Editing a nanobody against an archaeal DUF3227 protein

The target is a DUF3227 domain-containing protein from a Candidatus Bathyarchaeota archaeon: MNFIPVKEEEKAVILDKLRETFREVIASSMGSSVCEVVDFYFRMNLGKEPYEALWDNPPAFFDILQRVFGSGTEIFVRLLVDGINRKYGLRYDAEVFMKLMGDKNEESKTRFREILRRIFGSRNLEVK

The starting binder is a nanobody of 112 residues: EVQLVESGGGLVQAGGSLRLSCVASGIGANLYLMAWYRQPPGNERDWVATIMRFGNAYADSVKGRFTVSRDNAKNTLYLQMNSLEPEDTATYYCWDIGNRIWGQGTLVTVSS

The site is mostly helical. The target's Met30, Val34, Val37, Val68, Phe69 and Ile75 offer hydrophobic surface, short loops at Met30–Gly31 and Gly70–Ser71 expose backbone, and Asp82 and Arg86 add charge. The nanobody meets this surface with its three binding loops, CDR1, CDR2 and CDR3, and with Trp47 of its framework. Numbering runs sequentially along each chain and follows no antibody scheme.

All structures and binding effects here are model predictions, so experiments might tell a different story. Each trial edits the best design so far, called the parent, and is compared with it.

Trial 1 makes R53L+R100W, and the calculation disfavors it. In the parent, the binder's Arg53 in CDR2 hydrogen-bonds to the backbone of target Gln66, while its Arg100 in CDR3 sits near the like-charged target Arg86. Both arginines become hydrophobic residues. The variant cannot be placed reliably on the target, and this trial alone cannot say which edit is responsible.

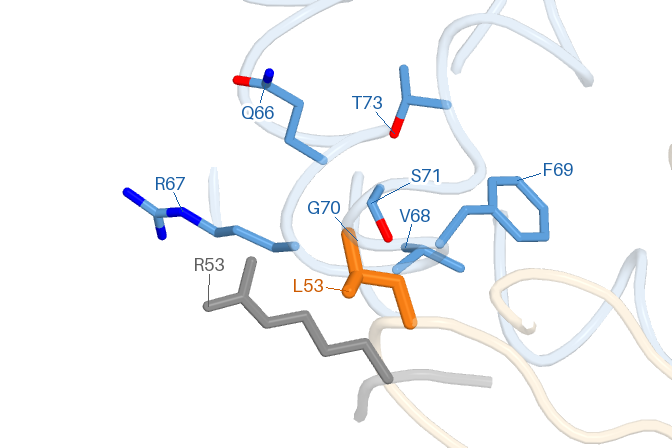
R53L overlaid on the parent's pose, with the old side chain gray, the new one orange and target residues, including Gln66, Arg67 and Val68, blue. The close-ups each come from a single predicted structure, whose polar contacts are dashed; a bond that most other predictions lack is treated as absent in the text.

Trial 2, R53L+F54Y+A57L, is disfavored by the calculation. All three edits fall in CDR2, where the parent's Phe54 rests against target Tyr41 and Arg67, and its Ala57 against target Val34. An added hydroxyl and a much larger side chain could crowd those contacts, but there is no dependable structure to check this against.

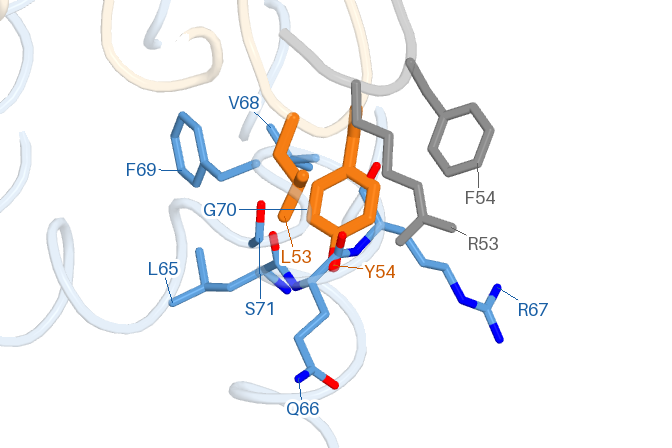
F54Y and R53L overlaid on the parent's pose, beside target Gln66 through Gly70.

In trial 3, Y32H+A57M+G98T is disfavored by the calculation. The parent's Tyr32 in CDR1 lies against target Ser71, its Ala57 meets target Val34, and its Gly98 in CDR3 grazes target Ile75. Enlarging two small residues at the interface may cost too much room, although the variant's placement is uncertain.

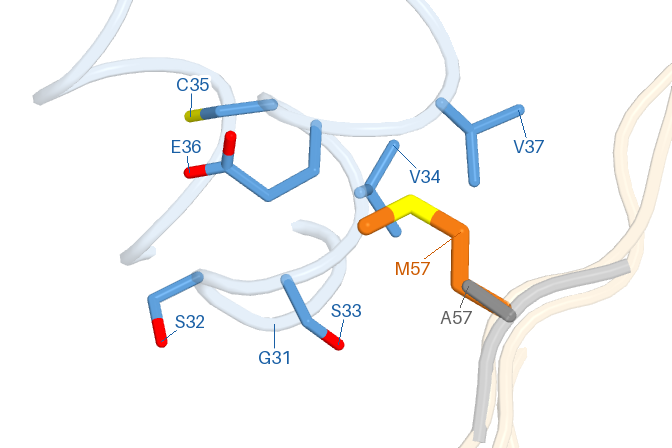
A57M overlaid on the parent's pose, near target Ser33, Val34 and Val37.

Trial 4 makes R53L alone, and the calculation favors it. The binder's Leu53 gives up the hydrogen bond to target Gln66, keeps the backbone-to-backbone bond with target Val68, and lies against target Phe69 and Gly70. Next door, binder Phe54 trades its contact with target Arg67 for one with Val37 and gains its own backbone bond to target Val68. The loop seems to settle onto more hydrophobic ground.

R53L is carried forward. Its result also suggests that the earlier losses come from its companions: R100W in trial 1, and F54Y, A57L or both in trial 2.

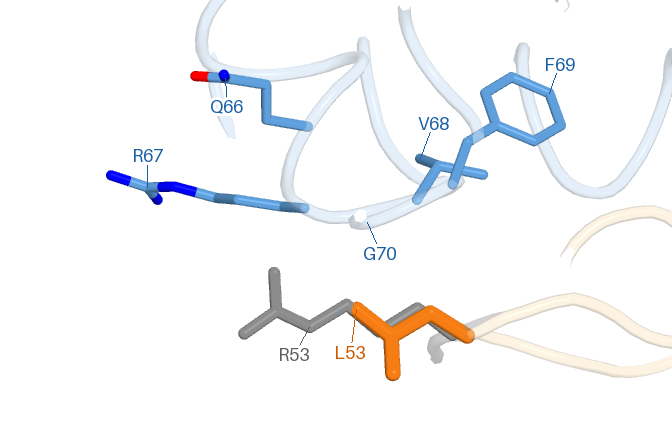
R53L beside target Gln66, Val68, Phe69 and Gly70.

Trial 5 combines Y32F+T50I+F54V and is strongly disfavored by the calculation. The parent's Thr50 in CDR2 hydrogen-bonds to the backbone of target Met30, which an isoleucine side chain cannot do. The binder also loses the Phe54 ring that lies against target Val37 and Tyr41, and the hydroxyl of its lightly engaged Tyr32. No trustworthy complex emerges, and the effects cannot be separated.

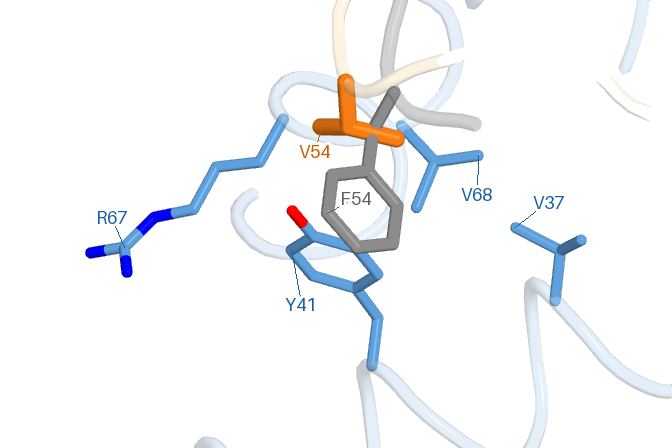
F54V with target Val37, Tyr41, Arg67 and Val68.

Trial 6 brings N30S+T50V, which the calculation strongly disfavors. The binder's Asn30 only brushes target Ser71 and Ile75, so suspicion falls on binder position 50. Valine has nearly the shape of threonine, with a methyl replacing the hydroxyl. The missing bond to target Met30 is a plausible cause, though the new contacts are unresolved.

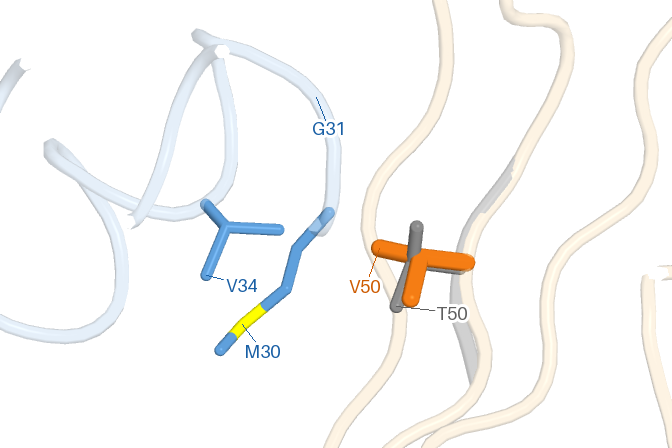
T50V overlaid on the parent's pose, with target Met30, Gly31 and Val34.

For trial 7 the edits are L33I+L53I+R100N, and they are strongly disfavored by the calculation. The parent's Leu33 in CDR1 nestles against target Phe69, Gly72 and Ile75. Isoleucine branches closer to the backbone, which may spoil the fit there or at binder position 53. Asparagine also cannot make the salt bridge that this parent's Arg100 forms with target Asp82. The prediction settles on no clear binding mode.

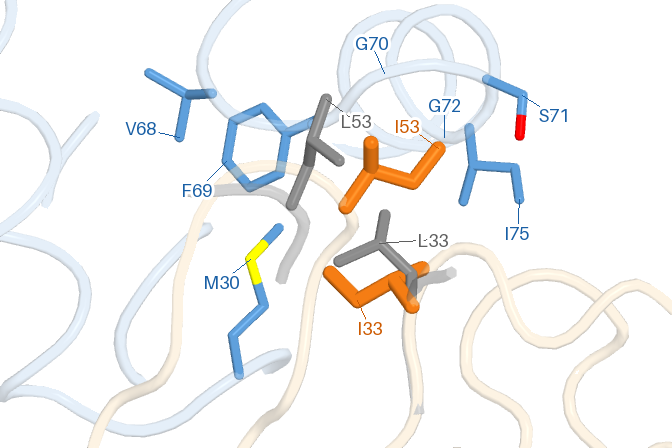
L33I and L53I overlaid on the parent's pose, near target Val68, Phe69 and Ile75.

Trial 8, L33Q+F54Y, is strongly disfavored by the calculation. Both edits add polar groups where the binder makes nonpolar contacts: an amide facing target Phe69 and Ile75, and a hydroxyl near target Val37 and Tyr41. Burying such groups without partners is generally costly, but the modelled complex is too uncertain to confirm that explanation.

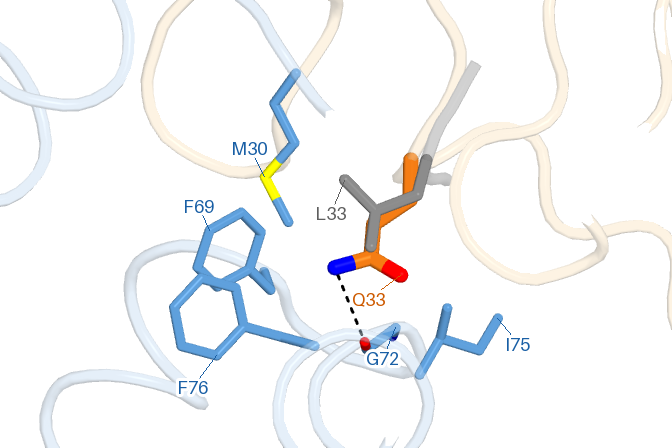
L33Q among target Met30, Phe69, Gly72 and Ile75.

Trial 9 makes T50I by itself, and the calculation strongly disfavors it. This edit is enough to leave the binder without a reliable placement. The hydroxyl that bonds to the backbone of target Met30 is gone, and extra hydrophobic bulk near target Val34 does not compensate. Read alongside the valine in trial 6, this suggests that the hydrogen bond is what matters.

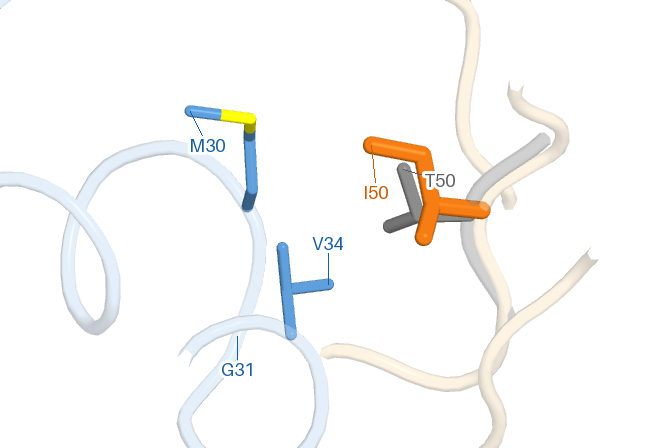
T50I beside target Met30, Gly31 and Val34.

In trial 10, Y32F+L33F+T50D is strongly disfavored by the calculation. Aspartate at binder position 50 is polar, but it is charged and normally cannot donate a hydrogen bond as threonine does. Phenylalanine at binder position 33 may be too bulky beside target Gly72 and Ile75. With three edits and no credible structure, both readings are tentative.

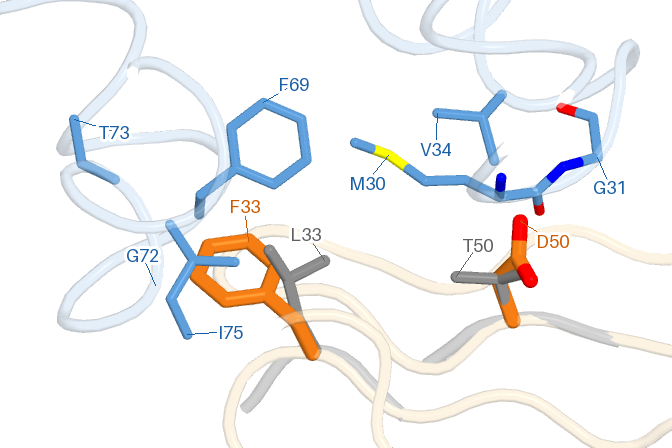
L33F and T50D overlaid on the parent's pose, with target Met30, Val34, Phe69 and Ile75.

Trial 11 pairs Y32P+M52L, and the calculation favors the result. Where the binder's Tyr32 only skims the surface, Pro32 sits against target Ser71, Gly72 and Ile75. Binder Leu52 keeps methionine's contacts with target Val34, Val37 and Phe69 and adds Val68. Nearby, binder Leu53 shifts from target Phe69 to Arg67, and binder Phe54 loses its contact with target Val37 and its backbone bond to Val68. Closer packing at either edited position may outweigh those losses, and both edits join the parent.

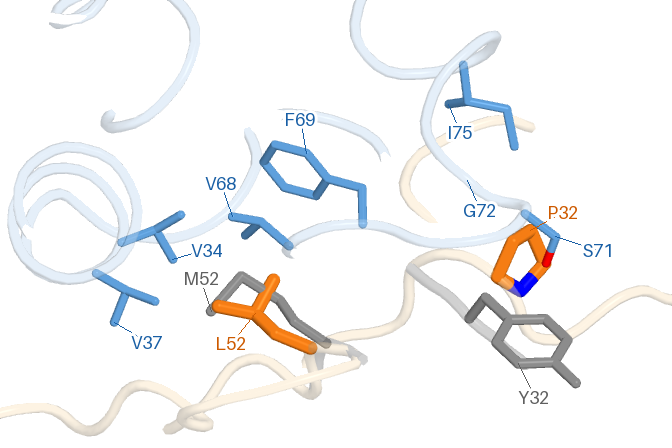
M52L and Y32P with target Val34, Val68, Phe69, Ser71 and Ile75.

Trial 12, A29S+F54G, is strongly favored by the calculation. The parent's Phe54 simply leans on target Tyr41. Gly54 uses its backbone instead, hydrogen-bonding to that tyrosine and to the backbones of target Arg67 and Val68, while binder Leu53 lets go of target Arg67. Glycine's small size and flexibility probably let the loop approach more closely. Binder position 29 makes no lasting contact before or after, though an indirect contribution is possible. Both edits are kept.

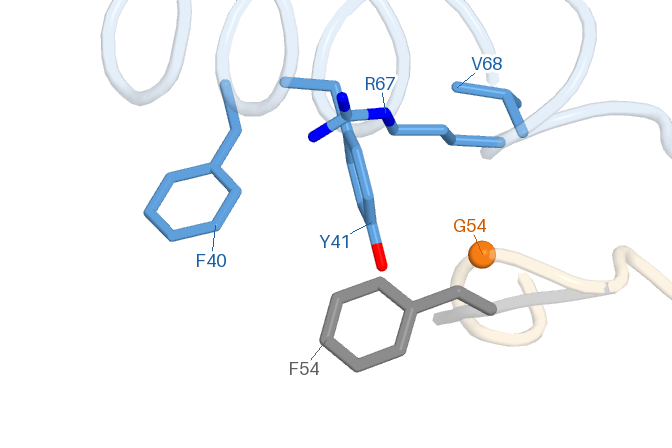
F54G with target Phe40, Tyr41, Arg67 and Val68.

Trial 13 makes G54R+G98A, which the calculation strongly disfavors. Binder Arg54 rests on target Tyr41 but lacks the backbone hydrogen bonds that glycine makes. Binder Ala98 now presses on target Ile75, and binder Leu52 gains contact with target Val68. The added packing appears to be a poor exchange for those bonds, although neither edit is tested alone.

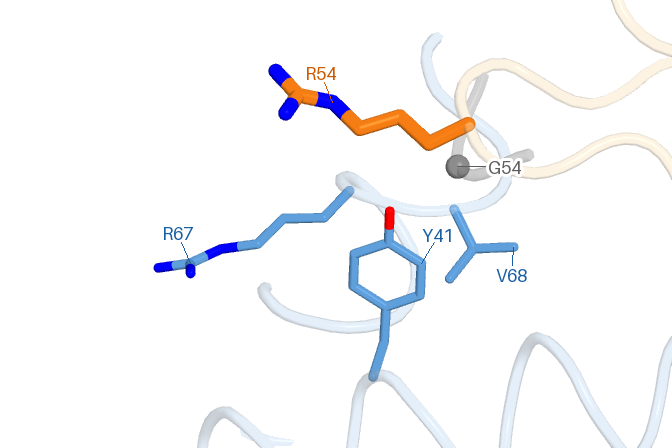
G54R beside target Tyr41, Arg67 and Val68.

In trial 14, L31I+N56M+W95Y is favored by the calculation. The edited residues' own contacts explain little: binder position 31 still has no steady contact, binder Met56 just reaches target Val37, and binder Tyr95 grazes target Ser29 as tryptophan does. Elsewhere, the binder's framework Tyr37 gains a hydrogen bond to the backbone of target Ser29, perhaps because the smaller ring at 95 leaves room. Binder Leu52 loses target Val37, and binder Gly54 loses its bond to target Arg67. All three edits go forward.

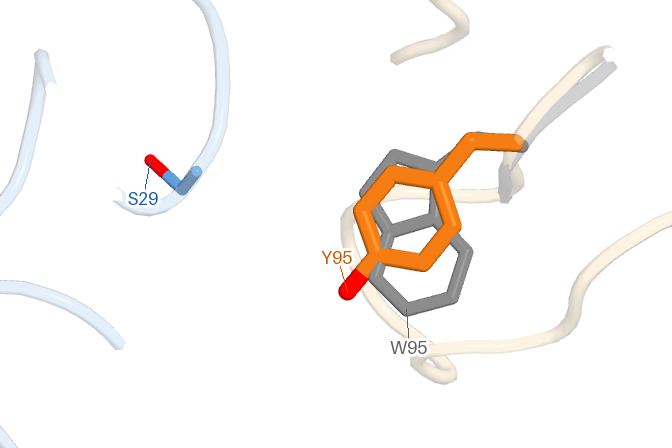
W95Y next to target Ser29.

Trial 15 is the single edit L33V, and the calculation strongly disfavors it. Valine is still hydrophobic, but it is shorter and branches earlier, so it probably cannot fill leucine's space against target Phe69, Gly72 and Ile75. This small change alone leaves the binder with no convincing predicted pose.

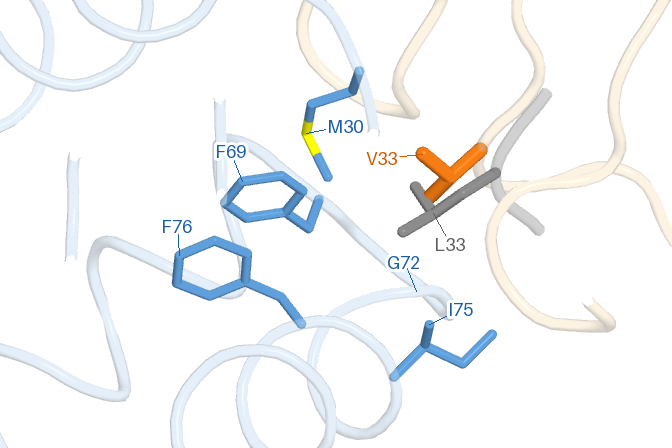
L33V overlaid on the parent's pose, among target Phe69, Gly72 and Ile75.

Trial 16 introduces L52R+R100I and is strongly disfavored by the calculation. The first edit puts a charge where binder Leu52 meets target Val34, Val68 and Phe69. The second removes the salt bridge to target Asp82, along with any repulsion from target Arg86. Either could be costly, and the variant's contacts cannot be read with confidence.

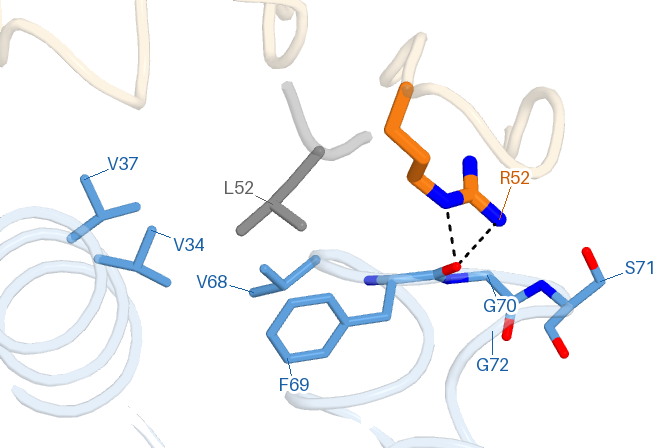
L52R with target Val34, Val37, Val68 and Phe69.

Trial 17 makes L52N+Y95W, a pair the calculation strongly disfavors. Earlier parents tolerate tryptophan at binder position 95, so the likelier reason that no reliable complex forms is binder Asn52. Its short, polar side chain seems a poor match for target Val34, Val68 and Phe69, though the reversal at 95 may contribute.

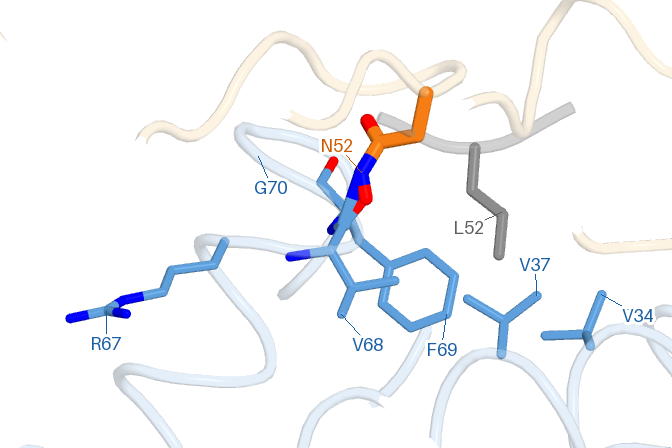
L52N near target Val34, Val37, Val68 and Phe69.

Trial 18, L33R+Y58W, is strongly disfavored by the calculation. Arginine brings length and charge to the spot where binder Leu33 meets target Phe69 and Ile75. The parent's Tyr58 bonds to target Ser33 through its own backbone, which tryptophan could in principle preserve. That makes L33R the likelier cause, but the variant's pose is undetermined.

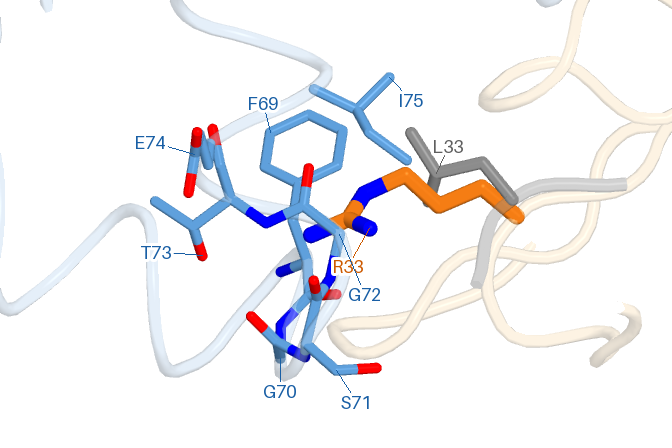
L33R overlaid on the parent's pose, beside target Phe69, Gly72 and Ile75.

The best design overall comes from trial 14. It carries A29S+L31I+Y32P+M52L+R53L+F54G+N56M+W95Y, has a confidently predicted interface, and is strongly favored by the calculation over the start.

Its sequence is: EVQLVESGGGLVQAGGSLRLSCVASGIGSNIPLMAWYRQPPGNERDWVATILLGGMAYADSVKGRFTVSRDNAKNTLYLQMNSLEPEDTATYYCYDIGNRIWGQGTLVTVSS

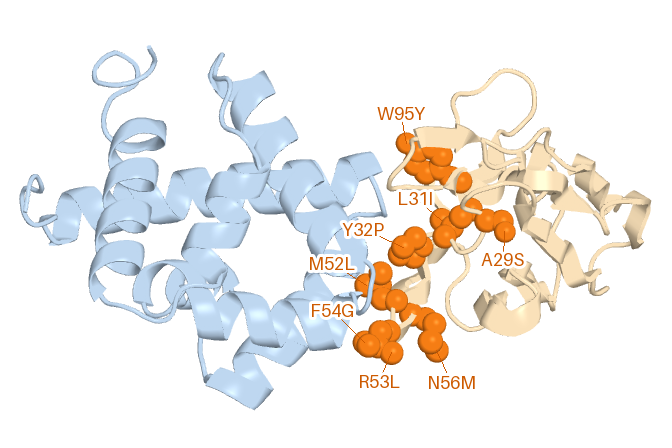
The whole final complex, with the target pale blue, the binder pale orange and the side chains that differ from the start as orange spheres.

The predictions favor a binder that combines well-fitted hydrophobic side chains with hydrogen bonds to the target's backbone. Leucine at binder position 33 covers target Phe69, Gly72 and Ile75, and even valine is a poor substitute. Leucine at binder position 52 covers target Val34, Val68 and Phe69. Around them, the binder's Pro32 and Leu53 fit along the target's Gly70–Gly72 stretch, and its Ile97, never edited, lies against target Ser29 and Met30.

For the hydrogen bonds, the predictions favor threonine at binder position 50, which joins binder Trp47 in holding the backbone of target Met30. They also favor designs with glycine at binder position 54, whose backbone reaches target Tyr41 and Val68. The binder's Tyr37 and Tyr58 add bonds to target Ser29 and Ser33, and its Arg100 pairs with target Asp82 despite the positive charge nearby.

The clearest things to avoid, by these predictions, are shortening the binder's Leu33 and making its Thr50 hydrophobic. Evidence from combined edits also argues against polar or charged side chains at binder positions 33 and 52, restoring bulk at 54, enlarging Ala57 or Gly98, and replacing Arg100.